Target, a DUF559 domain-containing protein from an unclassified Bacteroides: MNITEVNNNEYTHPAAERLWQMLKDRQVKDLFFFHHCRVGMYTLEFYCPAVYLAVELYNETDSSDIPDAEREEYLEDCYGIRIIRFGRQEVLDEPSHVQNEIVRQVEGRMFCEEEPKPHS

Starting binder, a 121-residue nanobody: QVQLQESGGGLVQPGGSLRLSCAASGRSISTLTASWFRQAPGKEREFVAVAPPRYDLTFYADSVQGRFTVSRDDAKNTVYLQMNSLKPEDTAVYYCAILELLRSGNTYYYWGQGTQVTVSS

Folding the sequences together gives this model.
Amino acid sequence: MNITEVNNNEYTHPAAERLWQMLKDRQVKDLFFFHHCRVGMYTLEFYCPAVYLAVELYNETDSSDIPDAEREEYLEDCYGIRIIRFGRQEVLDEPSHVQNEIVRQVEGRMFCEEEPKPHS
Amino acid sequence: QVQLQESGGGLVQPGGSLRLSCAASGRSISTLTASWFRQAPGKEREFVAVAPPRYDLTFYADSVQGRFTVSRDDAKNTVYLQMNSLKPEDTAVYYCAILELLRSGNTYYYWGQGTQVTVSS
Repeated sequence: MNITEVNNNEYTHPAAERLWQMLKDRQVKDLFFFHHCRVGMYTLEFYCPAVYLAVELYNETDSSDIPDAEREEYLEDCYGIRIIRFGRQEVLDEPSHVQNEIVRQVEGRMFCEEEPKPHS
Repeated sequence: QVQLQESGGGLVQPGGSLRLSCAASGRSISTLTASWFRQAPGKEREFVAVAPPRYDLTFYADSVQGRFTVSRDDAKNTVYLQMNSLKPEDTAVYYCAILELLRSGNTYYYWGQGTQVTVSS
């Protein structure tokens, strides 16, 4: 039940714990977020399947912690999954801003001028 | 407007298998997210598995990963949960849920009545 301290896991960082506390229990638009979801060769740390949206953290002090374009293209092209990223310090210092942006991104993916096509 | 009817529960020995079915009526669920939840006595309802409508992706709770398989047959408007290698801790009422995203920006969950699964020697 508890996401407790596990070395070498994103859930051991305070920012990751804070982010999960924002997402769990359908707090974002009454949708489920899940953690540690495998998709093909990649793993998504926080994922909402209802709108195909993943949320991830990056370390602002590590200049090598940049988006992996090949991974992002694969997830978008093959599975329609969009990744949004927040800095660890951003989550800790500006949690309301992070939550509002996640809500905005989720809402943007809930509305579609073209509904998914029914098979006739 | 979606009605859900689960079936396939029962009593099974540890290590056994069961297949649950969730038949939907009222409208097609082919564009909706389907999921399974369970609730053991005295516990909160917990996530088991989810099958979004696109890309044939499925996701599972850690406690059932590798043992349970969710699938959909959109032509029959039915969702399945294949449960293998059952353990006593899998004992629960299993619920099918269908998620509809409304144009208003609200969400709605349709729930079935549940089917009991008991794993006991």

Residues are numbered sequentially along each chain, not by an antibody scheme. The binder's CDR2 lies against target Phe34, Pro49, Tyr52, Tyr79 and their neighbors, while CDR3 meets the target loop around Lys29 to Phe32, as well as Met110. Binder framework residues Phe37 and Phe47 rest on target Phe32 and Phe34, respectively. All structures and effects on binding are model predictions, not measurements. Each mutant is built on and compared with the template, the best design so far.

The first mutant combines p.Val50Leu and p.Leu57Trp in CDR2, where Val50 contacts target Phe34 and Pro49, and Leu57 target Val39 and Tyr79. The resulting interface is plausibly more stable, and this becomes the template. The binder shifts, and Leu50 keeps only target Pro49. Trp57 spans target Met1, Ile3, Pro49, Tyr52 and Tyr79, and hydrogen-bonds to the Tyr79 backbone. Binder Thr58 gains backbone hydrogen bonds with target Met1 and Ile3. The broad indole may anchor CDR2 beside the target's N-terminus, though this pair does not separate the swaps.

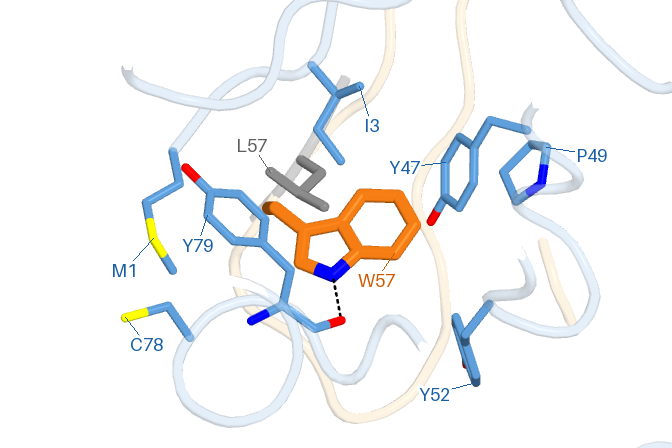
Swap p.Leu57Trp near target Met1, Ile3, Tyr52 and Tyr79, with the old side chain gray, the new one orange and target residues blue. In every panel, a dashed line is a polar contact in that particular model; the text follows the consensus of the predictions, so the two can differ.

In CDR3, p.Thr107Asn replaces a threonine that hydrogen-bonds to the target's Lys29 backbone and touches its Asp30 and Leu31. The target is predicted to find this a tighter partner, and the swap is kept. Asn107 retains the Lys29 bond and Leu31 contact. Elsewhere, binder Phe59 gains target Thr4 and Glu5, and binder Leu101 gains target Phe111, while two CDR3 hydrogen bonds disappear. The benefit may come from this resettling.

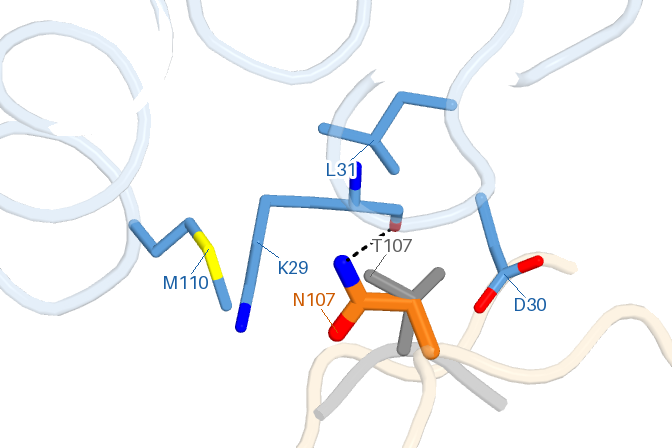
Swap p.Thr107Asn beside target Lys29, Asp30 and Leu31.

Next come p.Leu32Lys in CDR1 and p.Asp56Asn in CDR2. Leu32 has no consistent target contact, and Asp56 grazes target Met1. Calculations indicate that the pair strongly disfavors complex formation. The model cannot place the binder reliably, and the sparse original contacts do not explain why.

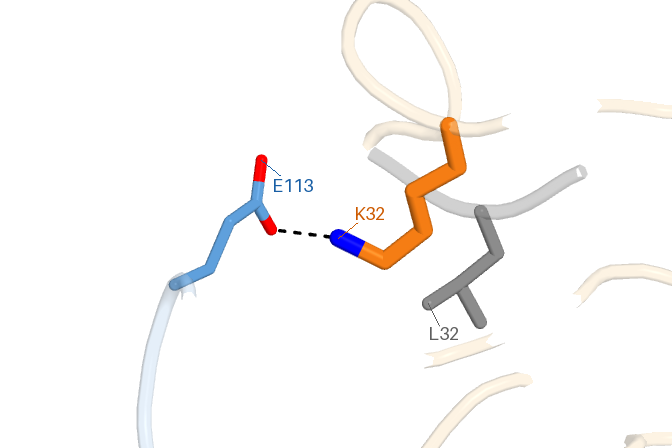
Swap p.Leu32Lys with target Glu113.

Another mutant pairs p.Leu32Lys with p.Pro53Ala, at a CDR2 proline that brushes target Tyr52. The model estimates that this boosts binding, and both swaps enter the template. Contacts at both positions are unchanged, so they offer no explanation. Because Lys32 is accommodated here, suspicion for the preceding loss falls on p.Asp56Asn.

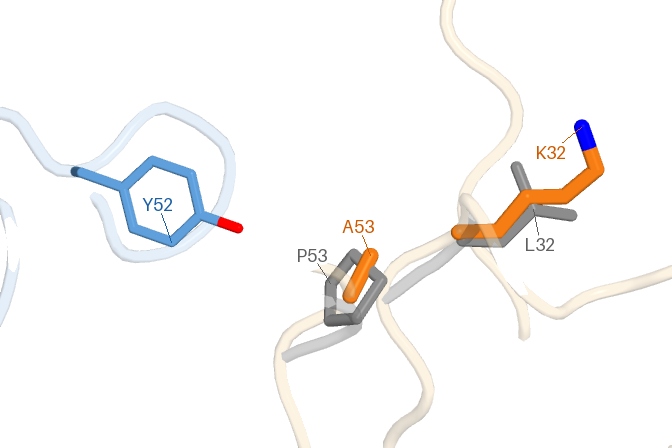
Swaps p.Pro53Ala and p.Leu32Lys with target Tyr52.

The swaps p.Tyr55Ser and p.Leu99Phe alter Tyr55, which lies against target Tyr52, Tyr79, Gly80 and Lys117, and Leu99, which contacts target Leu31 and Ala50. Their predicted effect is to reduce binding sharply. No dependable binding mode emerges. Serine gives up a broad aromatic surface, and phenylalanine may crowd the leucine's site; either could be responsible.

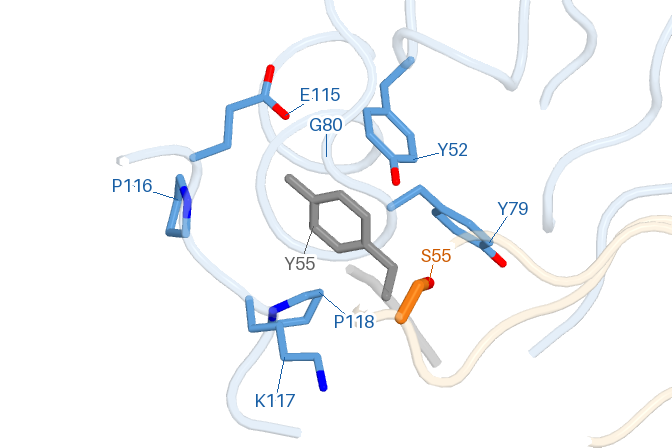
Swap p.Tyr55Ser near target Tyr52, Tyr79, Gly80 and Lys117.

The same tyrosine changes in p.Tyr55His, alongside p.Asn106Arg at a CDR3 residue touching target Asp30. This interface is plausibly less stable. The binder moves, with His55 hydrogen-bonding to target Tyr47 and retaining Tyr52 and Tyr79, while Arg106 only skims target Met110. Binder Trp57 loses its backbone bond to target Tyr79 and its contacts with target Ile3 and Tyr52, which may outweigh the new bond.

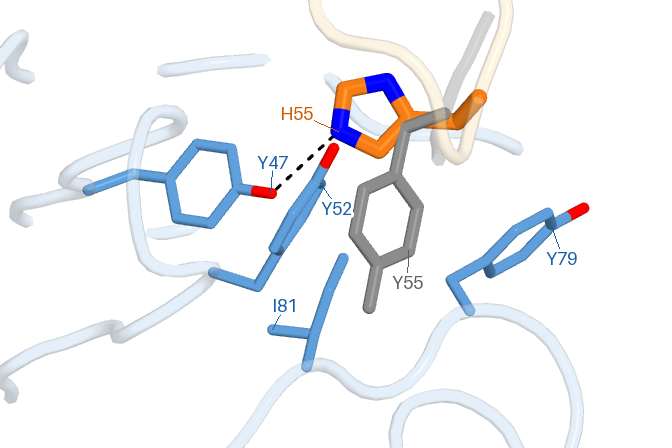
Swap p.Tyr55His among target Tyr47, Tyr52 and Tyr79.

In CDR3, p.Leu101Tyr and p.Leu102Trp replace leucines that meet target Met110 and Phe111, the first firmly and the second lightly. The target is expected to find this a far looser partner. The binder's placement becomes uncertain, possibly because two large rings do not fit this hydrophobic patch.

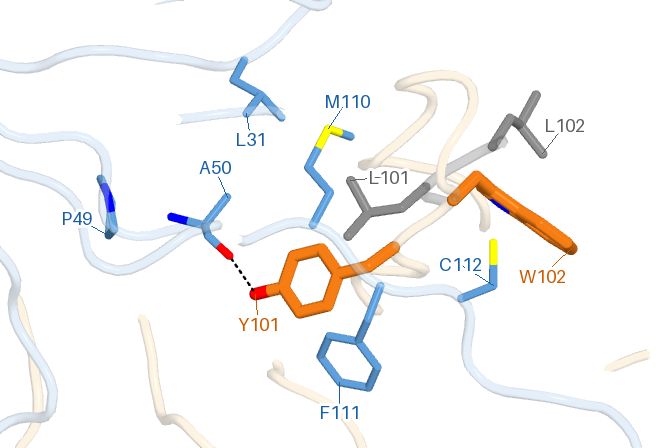
Swaps p.Leu101Tyr and p.Leu102Trp near target Met110 and Phe111.

The reversion p.Trp57Leu removes the indole that contacts target Met1, Ile3, Tyr47, Tyr52 and Tyr79 and bonds to the Tyr79 backbone. By calculation, it strongly disfavors complex formation. The binder shifts, Leu57 reaches only target Val39 and Tyr79, and binder Thr58 loses its backbone bonds to target Met1 and Ile3. This single swap isolates the value of Trp57, whose breadth and ring NH apparently hold CDR2 in position.

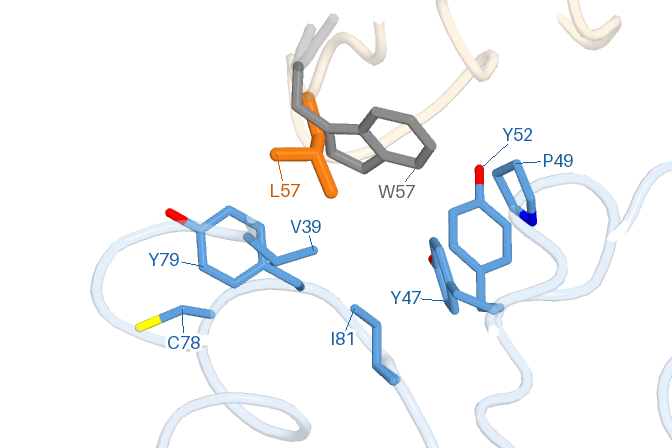
Swap p.Trp57Leu near target Val39, Tyr47, Tyr52 and Tyr79.

A double reversion joins p.Trp57Leu to p.Ala53Pro, where the alanine lightly touches target Tyr52. Estimated binding is greatly diminished. Pro53 keeps that light touch, but the binder moves, Leu57 merely grazes target Met1 and Tyr47, and binder Tyr60 loses its backbone bond with target Ile3. Losing the tryptophan is probably explanation enough.

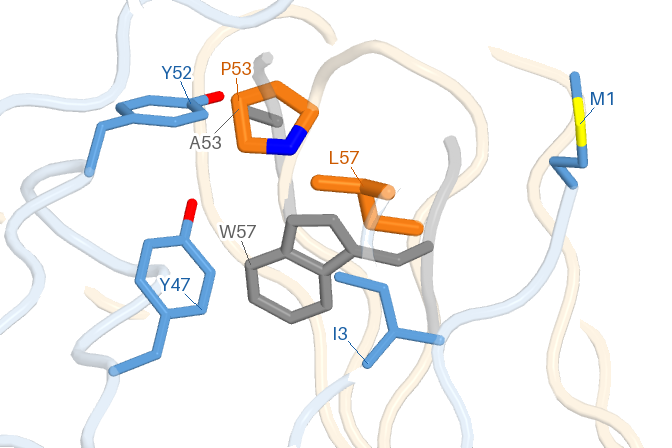
Swaps p.Trp57Leu and p.Ala53Pro with target Met1, Ile3, Tyr47 and Tyr52.

The pair p.Arg54Lys and p.Leu102Phe changes Arg54, which rests on target Tyr52 and forms a backbone hydrogen bond with it, and Leu102, at the edge of target Met110 and Phe111. The predicted result is a large reduction in binding. Lys54 keeps the contact without the bond, and Phe102 just reaches target Met110. Binder Asp62 loses a salt bridge to target Arg38, and binder Leu101 loses target Phe111, suggesting a disturbance across the interface.

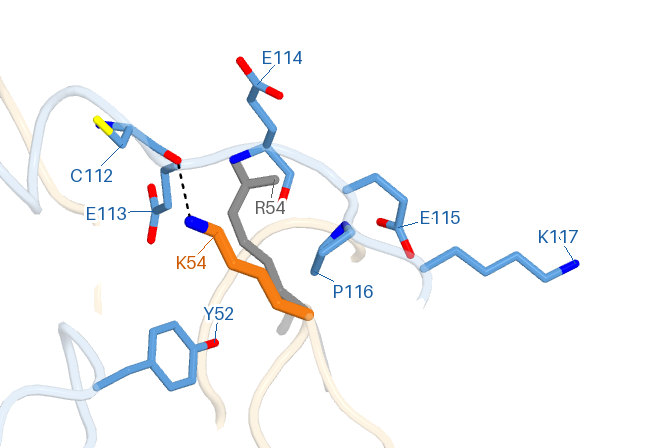
Swap p.Arg54Lys near target Tyr52, Glu113 and Glu115.

In CDR2, p.Ala53Gly and p.Tyr55Asp change two residues facing target Tyr52, the tyrosine also meeting target Tyr79, Gly80 and Lys117. The interface is plausibly much less stable. The model settles on no clear arrangement. Aspartate puts a charge against aromatic rings, and glycine may loosen the loop.

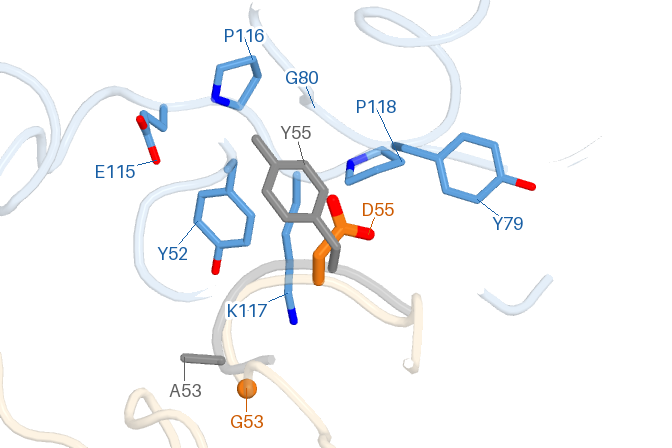
Swaps p.Tyr55Asp and p.Ala53Gly near target Tyr52, Tyr79 and Lys117.

With p.Arg54Glu and p.Asn106Ser, the residues contacting target Tyr52 and Asp30, respectively, are replaced. The target should, by prediction, find this a much looser partner. Neither new side chain holds a contact, and the salt bridge from binder Asp62 to target Arg38 disappears. Nearby target glutamates might repel Glu54, but charge cannot be the whole story if lysine also contributed to the earlier loss.

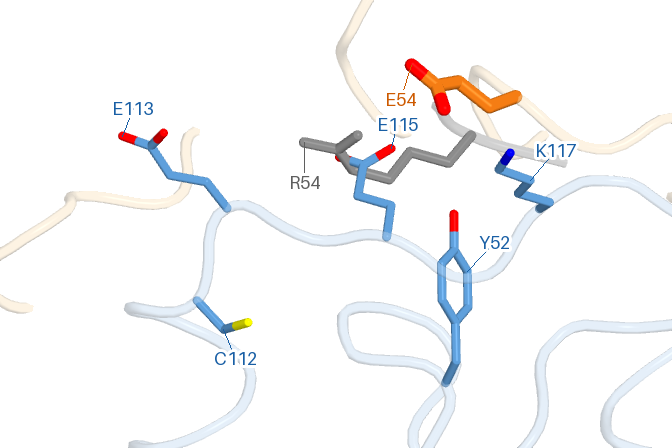
Swap p.Arg54Glu near target Tyr52, Glu113 and Glu115.

The swaps p.Leu101Tyr and p.Asn107Tyr replace the leucine on target Met110 and Phe111 and the asparagine bonded to the target's Lys29 backbone. Calculations show complex formation strongly disfavored. No reliable complex is obtained. Both mutants carrying Tyr101 behave this way, which hints at crowding without isolating it.

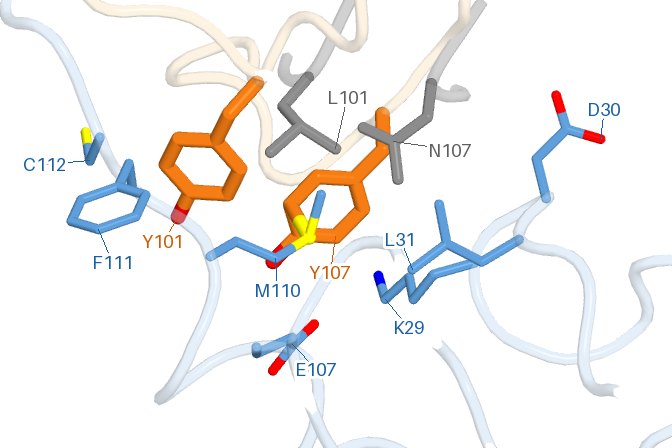
Swaps p.Asn107Tyr and p.Leu101Tyr near target Lys29, Leu31, Met110 and Phe111.

Next, p.Arg54Trp and p.Asn106Lys revisit the positions contacting target Tyr52 and Asp30. The model estimates severely diminished binding. It cannot position the binder with confidence. Arginine may fit position 54 particularly well, although every replacement has come with a second swap.

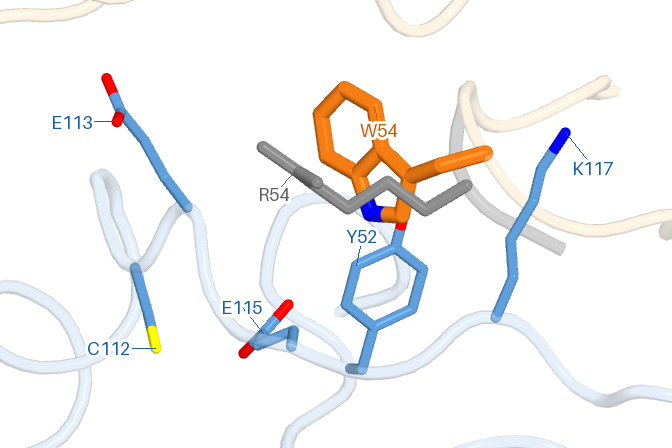
Swap p.Arg54Trp near target Tyr52, Glu113 and Glu115.

On its own, p.Leu102Tyr changes the leucine that skims target Met110 and Phe111. Its computed effect is to reduce binding substantially. Tyr102 only brushes target Phe111, binder Arg54 no longer rests on target Tyr52, and binder Phe59 and Asp62 lose target Thr4. As with the phenylalanine and tryptophan mutants, a ring here may disturb how the binder sits.

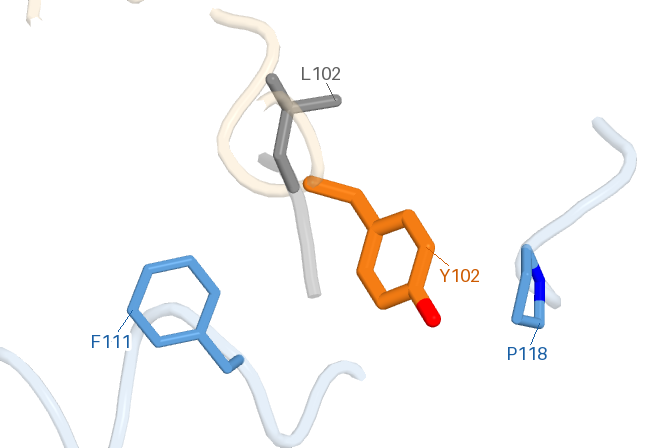
Swap p.Leu102Tyr with target Phe111 and Pro118.

The pair p.Thr58Ser and p.Tyr109Val alters Thr58, backbone-bonded to target Met1 and Ile3, and Tyr109, which lies on target Arg26 and Phe32. The interface is plausibly far less stable. No well-defined placement remains. Valine cannot match the ring's reach, and serine may support an extended backbone less well than threonine.

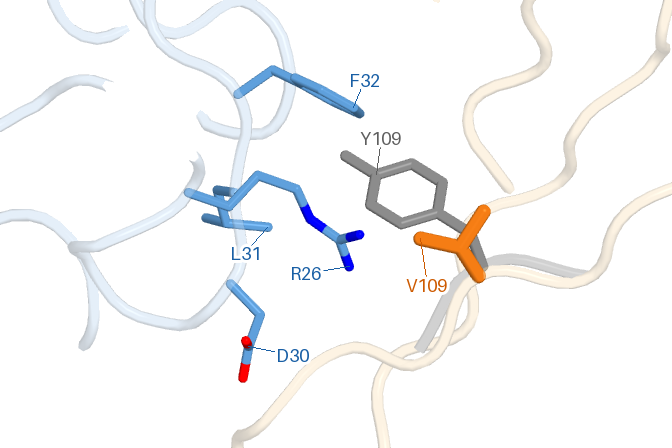
Swap p.Tyr109Val beside target Arg26, Asp30 and Phe32.

The swap p.Tyr55Phe removes the hydroxyl from the ring contacting target Tyr52, Tyr79, Gly80 and Lys117. The target is predicted to find this an essentially unchanged partner, and the template stays. Phe55 keeps all these contacts except Lys117, suggesting that the ring matters and the hydroxyl adds little.

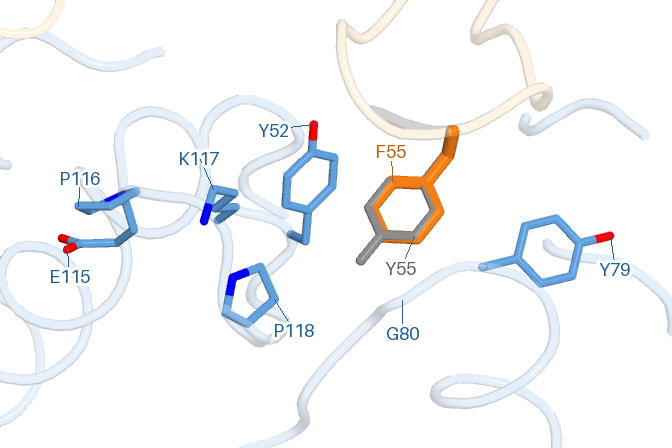
Swap p.Tyr55Phe near target Tyr52, Tyr79, Gly80 and Lys117.

The best design carries p.Leu32Lys, p.Val50Leu, p.Pro53Ala, p.Leu57Trp and p.Thr107Asn, and is predicted to bind far better than the starting nanobody, with a confidently modelled interface.

Final sequence: QVQLQESGGGLVQPGGSLRLSCAASGRSISTKTASWFRQAPGKEREFVALAPARYDWTFYADSVQGRFTVSRDDAKNTVYLQMNSLKPEDTAVYYCAILELLRSGNNYYYWGQGTQVTVSS

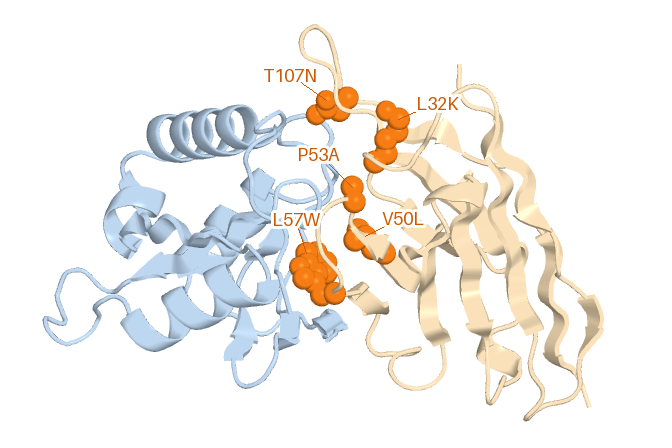
The final complex, with the target pale blue, the binder pale orange and side chains that differ from the start as orange spheres.

The predictions favor, most clearly, tryptophan at binder position 57, spread across target Met1, Ile3, Tyr47, Tyr52 and Tyr79. Beside it, binder Thr58, Tyr60 and Asp62 pair through their backbones with the target's N-terminal strand, Phe59 adds broad hydrophobic contact, and Asp62 forms a salt bridge with target Arg38. Binder position 55 suits tyrosine or phenylalanine. In CDR3, the predictions prefer asparagine to threonine at 107, bonded to the target's Lys29 backbone, and leucine to an aromatic ring at 102. On weaker evidence from paired swaps, they favor keeping binder Arg54, Asp56, Leu99, Leu101, Asn106 and Tyr109. The changes to avoid are shrinking Trp57 to leucine, placing small or charged residues at 55, and adding bulky rings opposite target Met110 and Phe111.